The binder covers a mostly helical surface of its target, a barstar (barnase inhibitor) domain-containing protein from Gammaproteobacteria. Aromatic and aliphatic side chains lie alongside acidic and basic ones there, and a short stretch of strand completes the site.

Target sequence: MVQVDANLISDWQTFHSVFAKQFGFPGFYGRNMDAWVDCLSYLDDPSAGMSSIHVQNGQTLSLVIDNAQSFKRRCPEQFKALVECAAFVNWRIVVAGGTPLLALAFNV

The binder is a nanobody, numbered sequentially along its chain rather than by an antibody scheme.

Starting sequence: QVQLVETGGGLVQPGGSLRLSCTASGYTSDVYWMNWVRQAPGKGLEWLSGILGIAGSIYYVDSVKGRFTISRDNAKNTLYLQMNSLQPDDTAVYFCARVVFDLDTLEETEYWGQGTQVTVSS

The two are predicted to dock like this:
């Protein structure tokens, strides 16, 4: 499980800083949503070096967003991108019959 | 409701090209992404390519990179797949799929076309 306090997010800079810290994205992290999708697409491949958080085959990481109602209100652009990109990371795998990498949960 | 109609399938010789189209009706402005997926005879579904609706980012499975190109025309609400250098193992039913999120309910809805047959044979 990874838990993110969305009260720490107020713009794109803090969005990327919070996720890079919590997941341990590499120093070359591009700080855009394409890079975010790339890093999270390798959660099941530790040798890729794209995060310090990993899942084993057939397992799903719970990503819990605290203060999610306030986050959605304050940062609607970042909230929409999070939802879109997290779901996309999973859907490519699920459509082929695989196990999703992420389970997104929101605490208000 | 969203309805998807694929066109452009058919029979083609190896090395040939086809362009698939997927036209959506009943469009919504919610968070969504658009995809091409295929199913070869006797096999499961294979995701090929997708476009994110908000970001516009484009992704391909490695096996089609360099040969297939996904694109869209938002004014016509149409998704395309240009397929070049087709080989017999590209023979499949090709589906267009749109996934829509409602940001208020967090519900995901999948819309699928009925598919279009692509056959690559001498």
């Amino acid at each position: 499980m990874v838990q993110v306090d969305a009260n720490l997010i107020s713009d794109w800079q803090t969005f990327h800083s919070v996720f890079a810290k919590q997941f341990g994205f590499p120093g070359f992290y591009g700080r855009n949503m394409d890079a975010w999708v790339d890093c999270l697409s390798y959660l099941d491949d530790p040798s890729a070096g794209m995060s310090s958080i990993h899942v084993q085959n057939g397992q799903t990481l719970s990503l819990v967003i605290d203060n999610a109602q306030s986050f959605k209100r304050r940062c609607p652009e970042q909230f929409k991108a999070l939802v879109e990109c997290a779901a996309f990371v999973n859907w490519r795998i699920v459509v082929a019959g695989g196990t999703p990498l992420l389970a997104l949960a929101f605490n208000v | 409701q969203v309805q998807l109609v694929e066109t452009g399938g058919g029979l083609v010789q190896p090395g040939g090209s086809l362009r698939l189209s997927c036209t959506a009706s009943g469009y919504t402005s919610d968070v969504y992404w658009m995809n091409w997926v295929r199913q070869a005879p006797g096999k499961g579904l294979e995701w090929l390519s997708g476009i994110l609706g908000i970001a516009g980012s484009i992704y391909y499975v490695d096996s089609v990179k360099g040969r297939f190109t996904i694109s869209r025309d938002n004014a016509k609400n149409t998704l395309y797949l240009q397929m070049n250098s087709l080989q017999p193992d590209d023979t499949a039913v090709y589906f267009c799929a749109r996934v829509v999120f409602d940001l208020d309910t967090l519900e995901e809805t999948e819309y699928w076309g009925q598919g279009t047959q692509v056959t690559v044979s001498s």

Every structure here is predicted, and every statement about binding is inferred from those structures, with nothing measured.

In the starting design, the first lead, all three binding loops meet the target. CDR1 lies against the helix running from target Lys80 to Trp91, CDR2 reaches target Asp34, Glu84 and Phe88, and CDR3 touches target Lys72, Val83, Trp91 and Phe106, among others. The binder's framework contributes Val37, Trp47 and Trp112. Each trial alters the current lead and is compared with it.

Trial 1 combines W33K, L52R and L103N, and is predicted to diminish binding sharply. In the lead, binder Trp33 rests on target Ala87, Phe88 and Trp91, Leu52 on target Glu84 and Phe88, and Leu103 on target Phe79, Lys80 and Val83. The variant cannot be placed reliably, so its contacts are unknown. Making these side chains charged or polar probably removes hydrophobic packing, though no single substitution can be blamed.

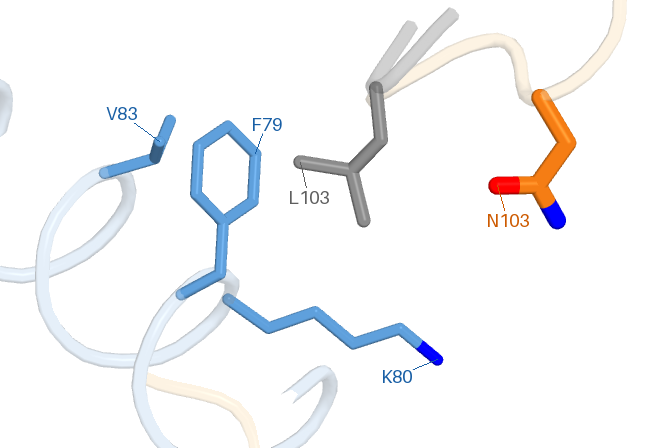
L103N, overlaid on the earlier design's pose, with the old side chain gray, the new one orange, and target Phe79, Lys80 and Val83 blue. These views use one predicted model apiece and draw its polar contacts as dashes; the text follows the consensus of the predictions, so the two can differ.

Trial 2 makes S57L, F101N and E110D, also with greatly diminished predicted binding. Beforehand, binder Ser57 hydrogen-bonds to target Asp34, Phe101 touches target Val83, and Glu110 hydrogen-bonds to target Trp91. Afterward, no dependable binding arrangement emerges. Leucine lacks a hydroxyl, asparagine offers little nonpolar surface, and aspartate has a shorter reach than glutamate; any of these could matter.

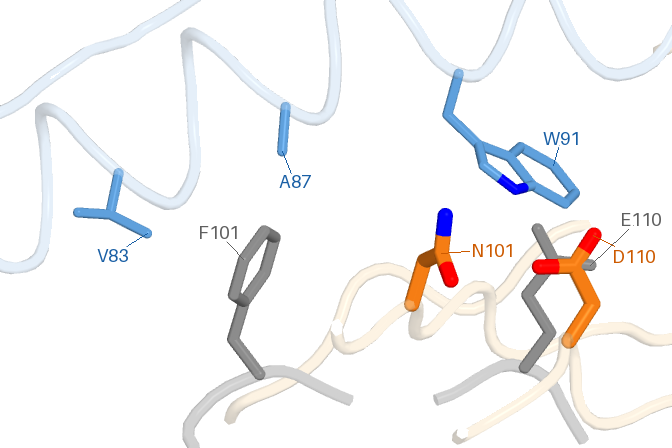
F101N and E110D, overlaid on the earlier design's pose, with target Val83, Ala87 and Trp91.

In trial 3, F101V is predicted to boost binding and gives the new lead. Valine keeps this CDR3 position's contact with target Val83. Nearby, binder Leu106 gains contact with target Val83 and Leu104, while the backbone of binder Leu103 loses its hydrogen bond to target Lys72. A compact hydrophobic residue may let the loop settle more closely against this nonpolar patch.

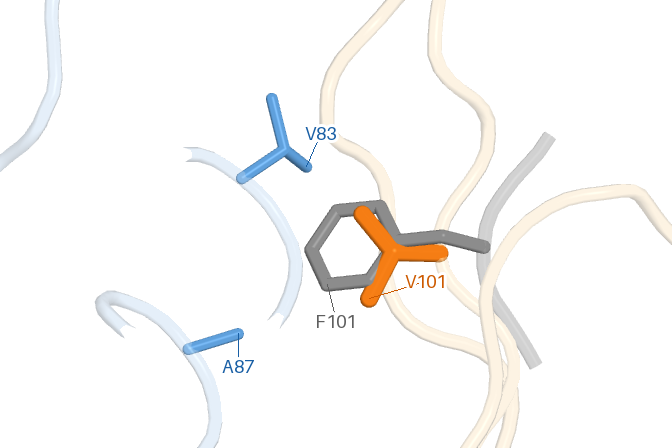
F101V beside target Val83 and Ala87.

Trial 4, E107T, leaves predicted binding about the same and is not kept. Neither glutamate nor threonine at this CDR3 position touches the target consistently, which may explain the indifference. Elsewhere, binder Ile54 gains contact with target Glu84, and binder Leu106 loses target Leu104.

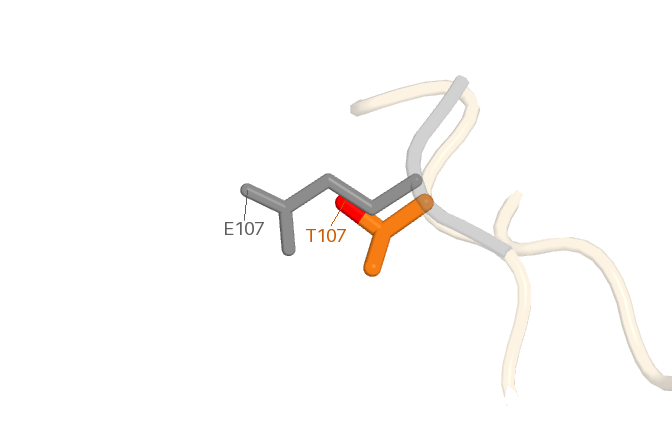
E107T, with no target residue close enough to be drawn.

Trial 5 introduces V31I in CDR1, with little change in predicted binding. Binder Val31 lies against target Lys80 and Glu84, and the longer isoleucine also reaches target Val83. The added contact brings no evident benefit, so valine stays.

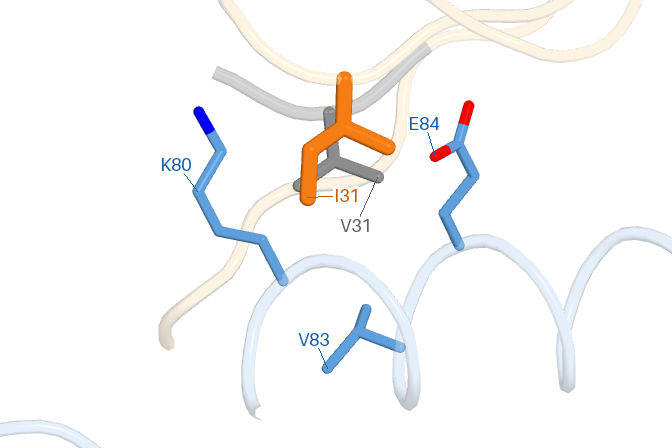
V31I with target Lys80, Val83 and Glu84.

Trial 6 brings together G53K, V99L and L106W, a set predicted to diminish binding. Binder position 53 keeps its backbone hydrogen bond to target Glu84, and position 99 stays on target Trp91. Binder Trp106 still touches target Val83 and Phe106 but trades target Leu104 for Phe79, while binder Ile54 gains target Ala81 and Glu84. Every replacement is larger, so crowding is plausible, but the contacts do not identify a cause.

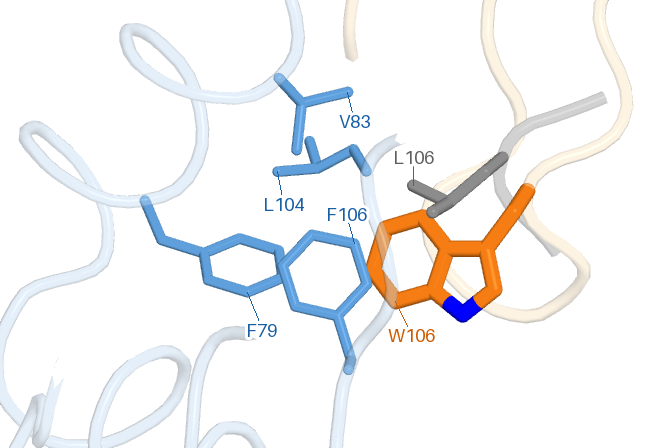
L106W among target Phe79, Val83, Leu104 and Phe106.

With V31A in trial 7, predicted binding holds steady and the lead is unchanged. The shorter alanine remains against target Glu84 but no longer reaches Lys80, suggesting that valine's contact with that lysine contributes little.

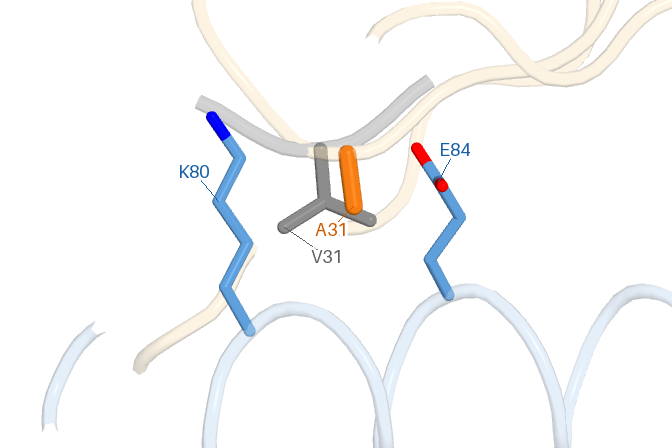
V31A near target Lys80 and Glu84.

Trial 8 makes S57N in CDR2 and is predicted to be roughly neutral. Asparagine preserves serine's hydrogen bond to target Asp34 and also rests against that residue. Both side chains can donate a hydrogen bond to a carboxylate, which probably makes them interchangeable here. Serine is retained.

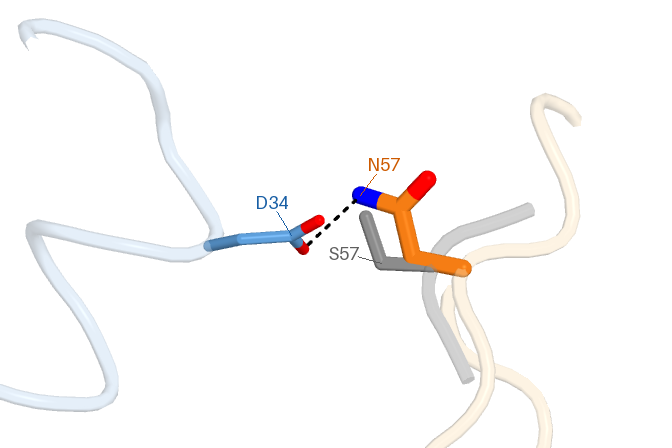
S57N next to target Asp34.

Trial 9 combines D30A, L52R and D104G, and predicted binding is severely diminished. In the current lead, the backbone of binder Asp30 hydrogen-bonds to target Lys80, Leu52 lies on target Glu84 and Phe88, and Asp104 forms a salt bridge with target Lys72. The variant's placement is too uncertain to read. Removing acids near target lysines and forcing arginine into a packed site could both hurt. L52R also appears in trial 1, but is isolated in neither.

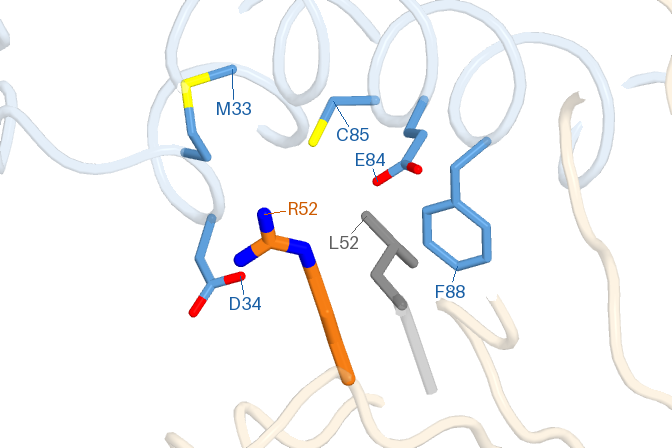
L52R with target Met33, Asp34, Glu84, Cys85 and Phe88.

In trial 10, A97I makes no appreciable difference to predicted binding and is set aside. Either residue at this CDR3 position touches target Trp91, but with isoleucine, binder Trp112 loses its own contact with that ring. The extra bulk may simply replace packing that a neighbor already supplies.

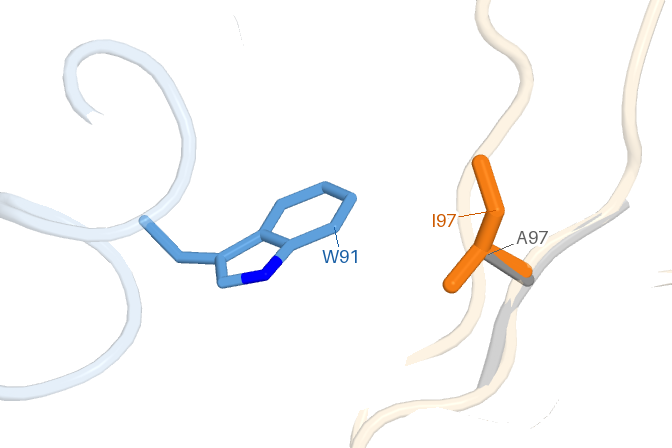
A97I beside target Trp91.

Trial 11, E110I, is predicted to diminish binding. Binder Glu110 in CDR3 both lies against target Trp91 and hydrogen-bonds to it, presumably through the indole NH. Isoleucine keeps only the packing. Binder Asn35 picks up a hydrogen bond to that tryptophan while binder Val37 loses contact with it, and the rearrangement apparently does not repay the loss.

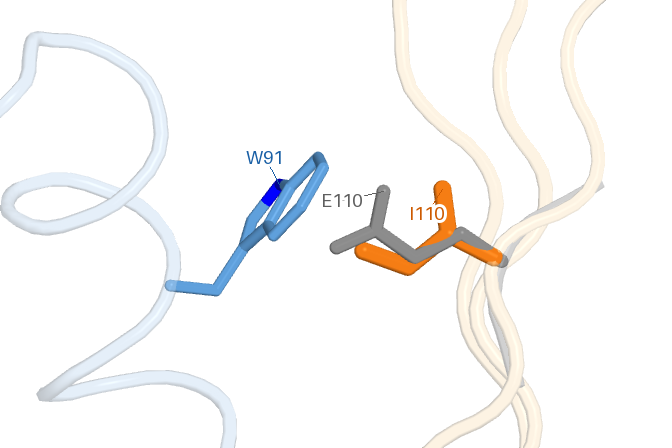
E110I beside target Trp91.

Trial 12 places E110L at the same position and likewise diminishes predicted binding. Leucine touches target Trp91 without a hydrogen bond, and binder Asn35 again supplies one. Binder Val37 and Ala97 lose that ring, and binder Trp47 loses target Phe88, although binder Ile54 gains target Glu84. Both aliphatic replacements seem to sacrifice a polar contact and loosen the surrounding packing.

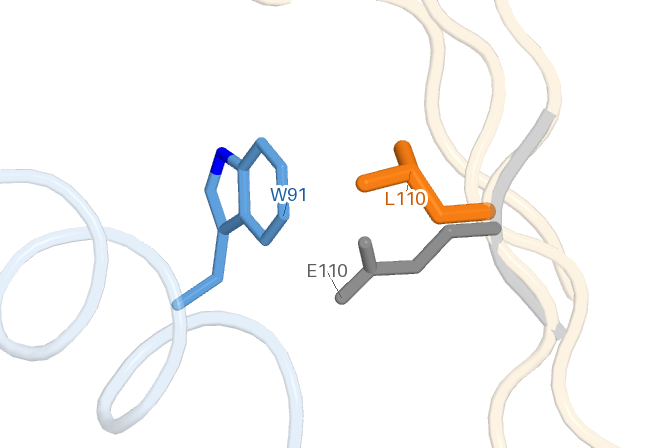
E110L beside target Trp91.

Predicted binding is essentially unaffected by V31Y in trial 13, so the lead stands. Tyrosine keeps valine's contact with target Lys80 and gives up Glu84. With alanine, isoleucine and tyrosine all tolerated, binder position 31 appears to impose little demand on size.

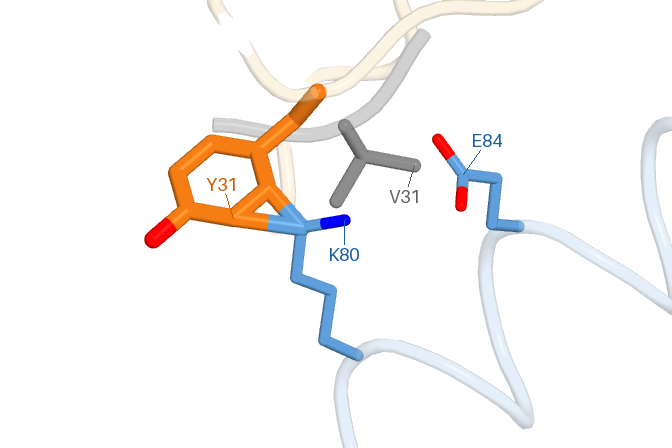
V31Y near target Lys80 and Glu84.

Trial 14 joins N35Q, Y59F and V101L, which together are predicted to diminish binding. Binder Gln35 stays on target Trp91, and Leu101 touches target Ala87 as well as Val83. Binder Phe59 keeps target Val37 and Phe88 but, lacking tyrosine's hydroxyl, meets target Asp34 without a hydrogen bond. Elsewhere, binder Ala97 loses target Trp91 and Ile54 gains target Glu84. The missing hydrogen bond is a plausible cost, though it cannot be separated from the other changes.

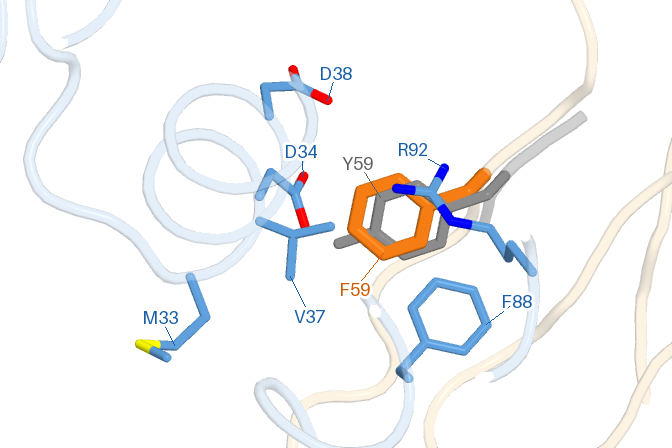
Y59F with target Met33, Asp34, Val37, Asp38, Phe88 and Arg92.

In trial 15, N35R alone is predicted to diminish binding greatly. Like asparagine, arginine at this CDR1 position touches target Trp91. However, binder Val37 loses that ring and binder Trp47 loses target Phe88 and Arg92. New backbone hydrogen bonds from binder Ile54 and Ala55 to target Glu84 do not compensate. A long, charged side chain probably fits poorly where the framework meets the target's aromatic residues.

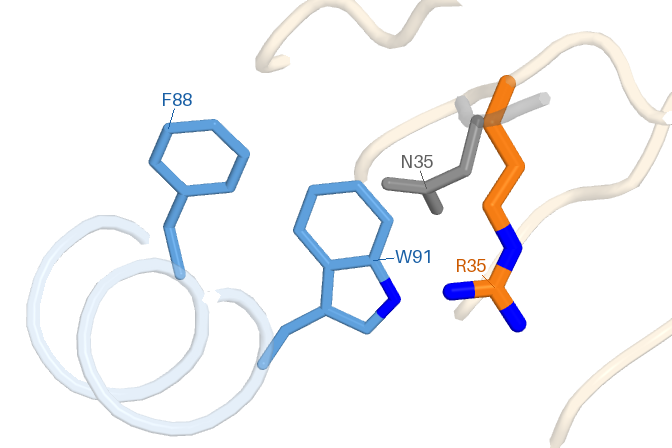
N35R with target Phe88 and Trp91.

Trial 16 makes W33F in CDR1, which is predicted to boost binding strongly and joins F101V in the current lead. Phenylalanine touches the same target residues as tryptophan: Ala87, Phe88 and Trp91. The contacts therefore do not explain the gain. One possibility is that the smaller, wholly nonpolar ring fits this hydrophobic surface with less strain.

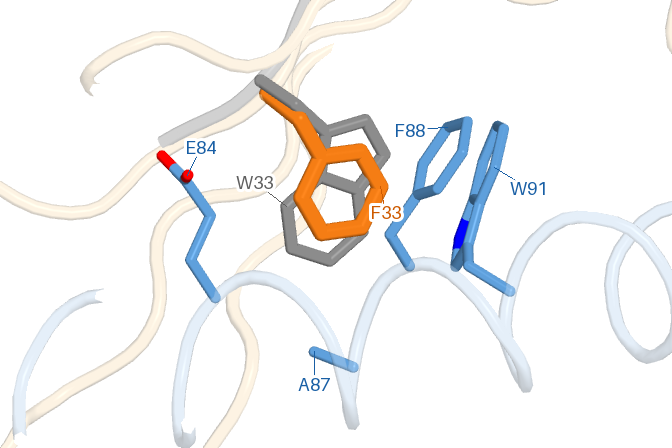
W33F among target Glu84, Ala87, Phe88 and Trp91.

Trial 17, L52H in CDR2, diminishes predicted binding. Histidine stays against target Phe88 and replaces leucine's packing on target Glu84 with a hydrogen bond. Taking a polar ring out of water has a cost, and the new bond may not cover it where leucine already fits.

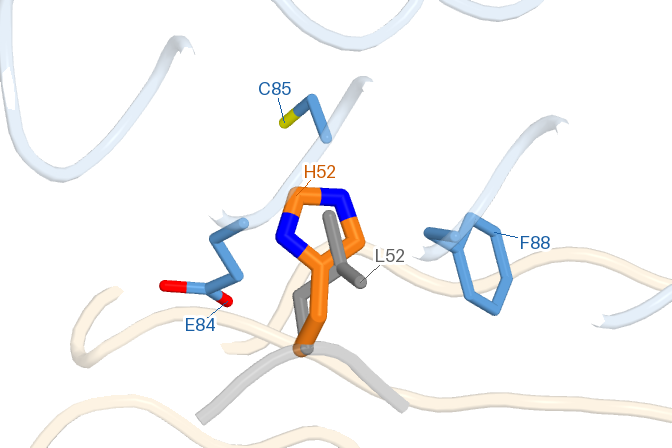
L52H with target Glu84, Cys85 and Phe88.

Trial 18 combines G53S, A55T and L103E; the set is predicted to boost binding and is carried forward. Binder Ser53 keeps the backbone hydrogen bond to target Glu84 and adds one from its hydroxyl. Where binder Ala55 only grazes that glutamate, Thr55 bonds to it through the backbone and rests on target Met33 and Ala81. Binder Glu103 keeps target Phe79 and Lys80 but exchanges Val83 for Lys72. Binder Ile54 also gains target Ala81, while Trp47 loses target Val95. Fuller hydrogen bonding from CDR2 and an acid near the target's lysines could each help, but their shares are unresolved.

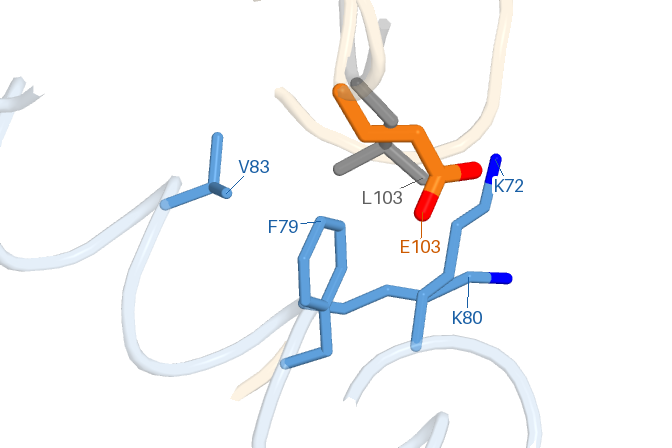
L103E with target Lys72, Phe79, Lys80 and Val83.

In trial 19, E110W leaves predicted binding about level and is not adopted. Tryptophan loses glutamate's hydrogen bond to target Trp91 but still lies against it and also reaches target Val94; binder Val31 gains target Val83. The hydrogen bond is thus dispensable in this variant. A broad ring may compensate in a way that isoleucine and leucine do not, although those are tested on an earlier lead.

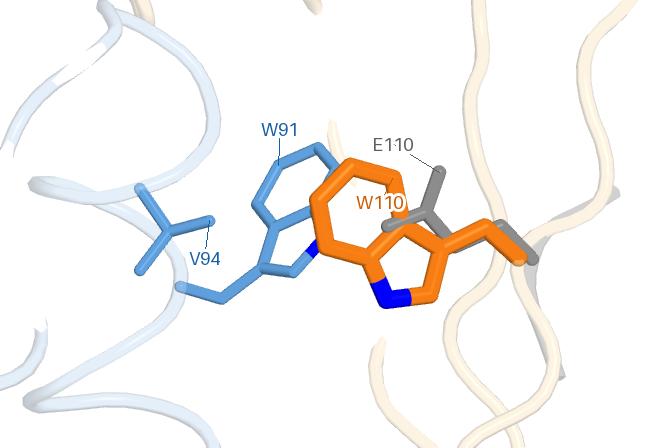
E110W beside target Trp91 and Val94.

The best design overall is the lead from trial 18, carrying W33F, G53S, A55T, F101V and L103E. It is predicted to bind far better than the start, and its interface is modelled with confidence.

Final sequence: QVQLVETGGGLVQPGGSLRLSCTASGYTSDVYFMNWVRQAPGKGLEWLSGILSITGSIYYVDSVKGRFTISRDNAKNTLYLQMNSLQPDDTAVYFCARVVVDEDTLEETEYWGQGTQVTVSS

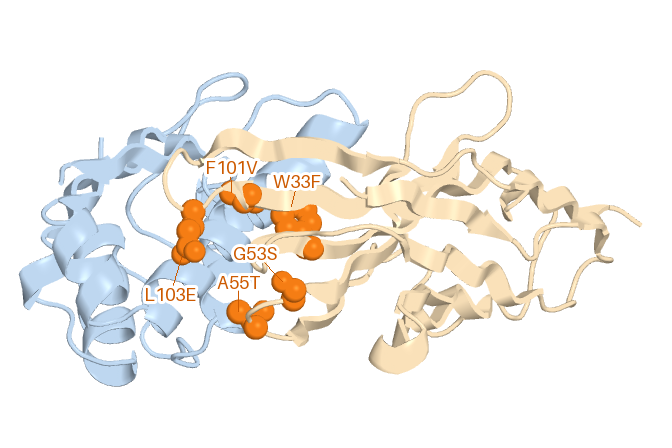
The whole final complex, with the target pale blue, the binder pale orange, and side chains that differ from the start as orange spheres.

The predictions favor a binder that fits closely around target Phe88 and Trp91. On the binder, that means phenylalanine at 33, leucine at 52 and a modest side chain such as asparagine at 35, supported by Val37, Trp47, Ala97, Val99 and Trp112. Binder position 110 suits a hydrogen-bonding glutamate, with tryptophan a comparable alternative. Compact Val101 and Leu106 in CDR3 cover the nonpolar patch around target Val83.

Around this core, the predictions favor polar partners for the target's charges. Binder Ser53 and the backbone at Ile54 and Thr55 engage target Glu84, while binder Tyr59 and serine or asparagine at 57 engage target Asp34. Binder acids at 30, 103 and 104 lie by target Lys80 or Lys72. The evidence for Ser53, Thr55 and Glu103 applies only to the group, and binder positions 31 and 107 tolerate the substitutions tried.

The predictions argue against arginine at binder position 35, histidine at 52, and isoleucine or leucine at 110, as well as combinations that strip several hydrophobic or polar contacts at once. Added contact alone is a poor guide, since both single substitutions predicted to boost binding make a hydrophobic side chain smaller while keeping its partners on the target.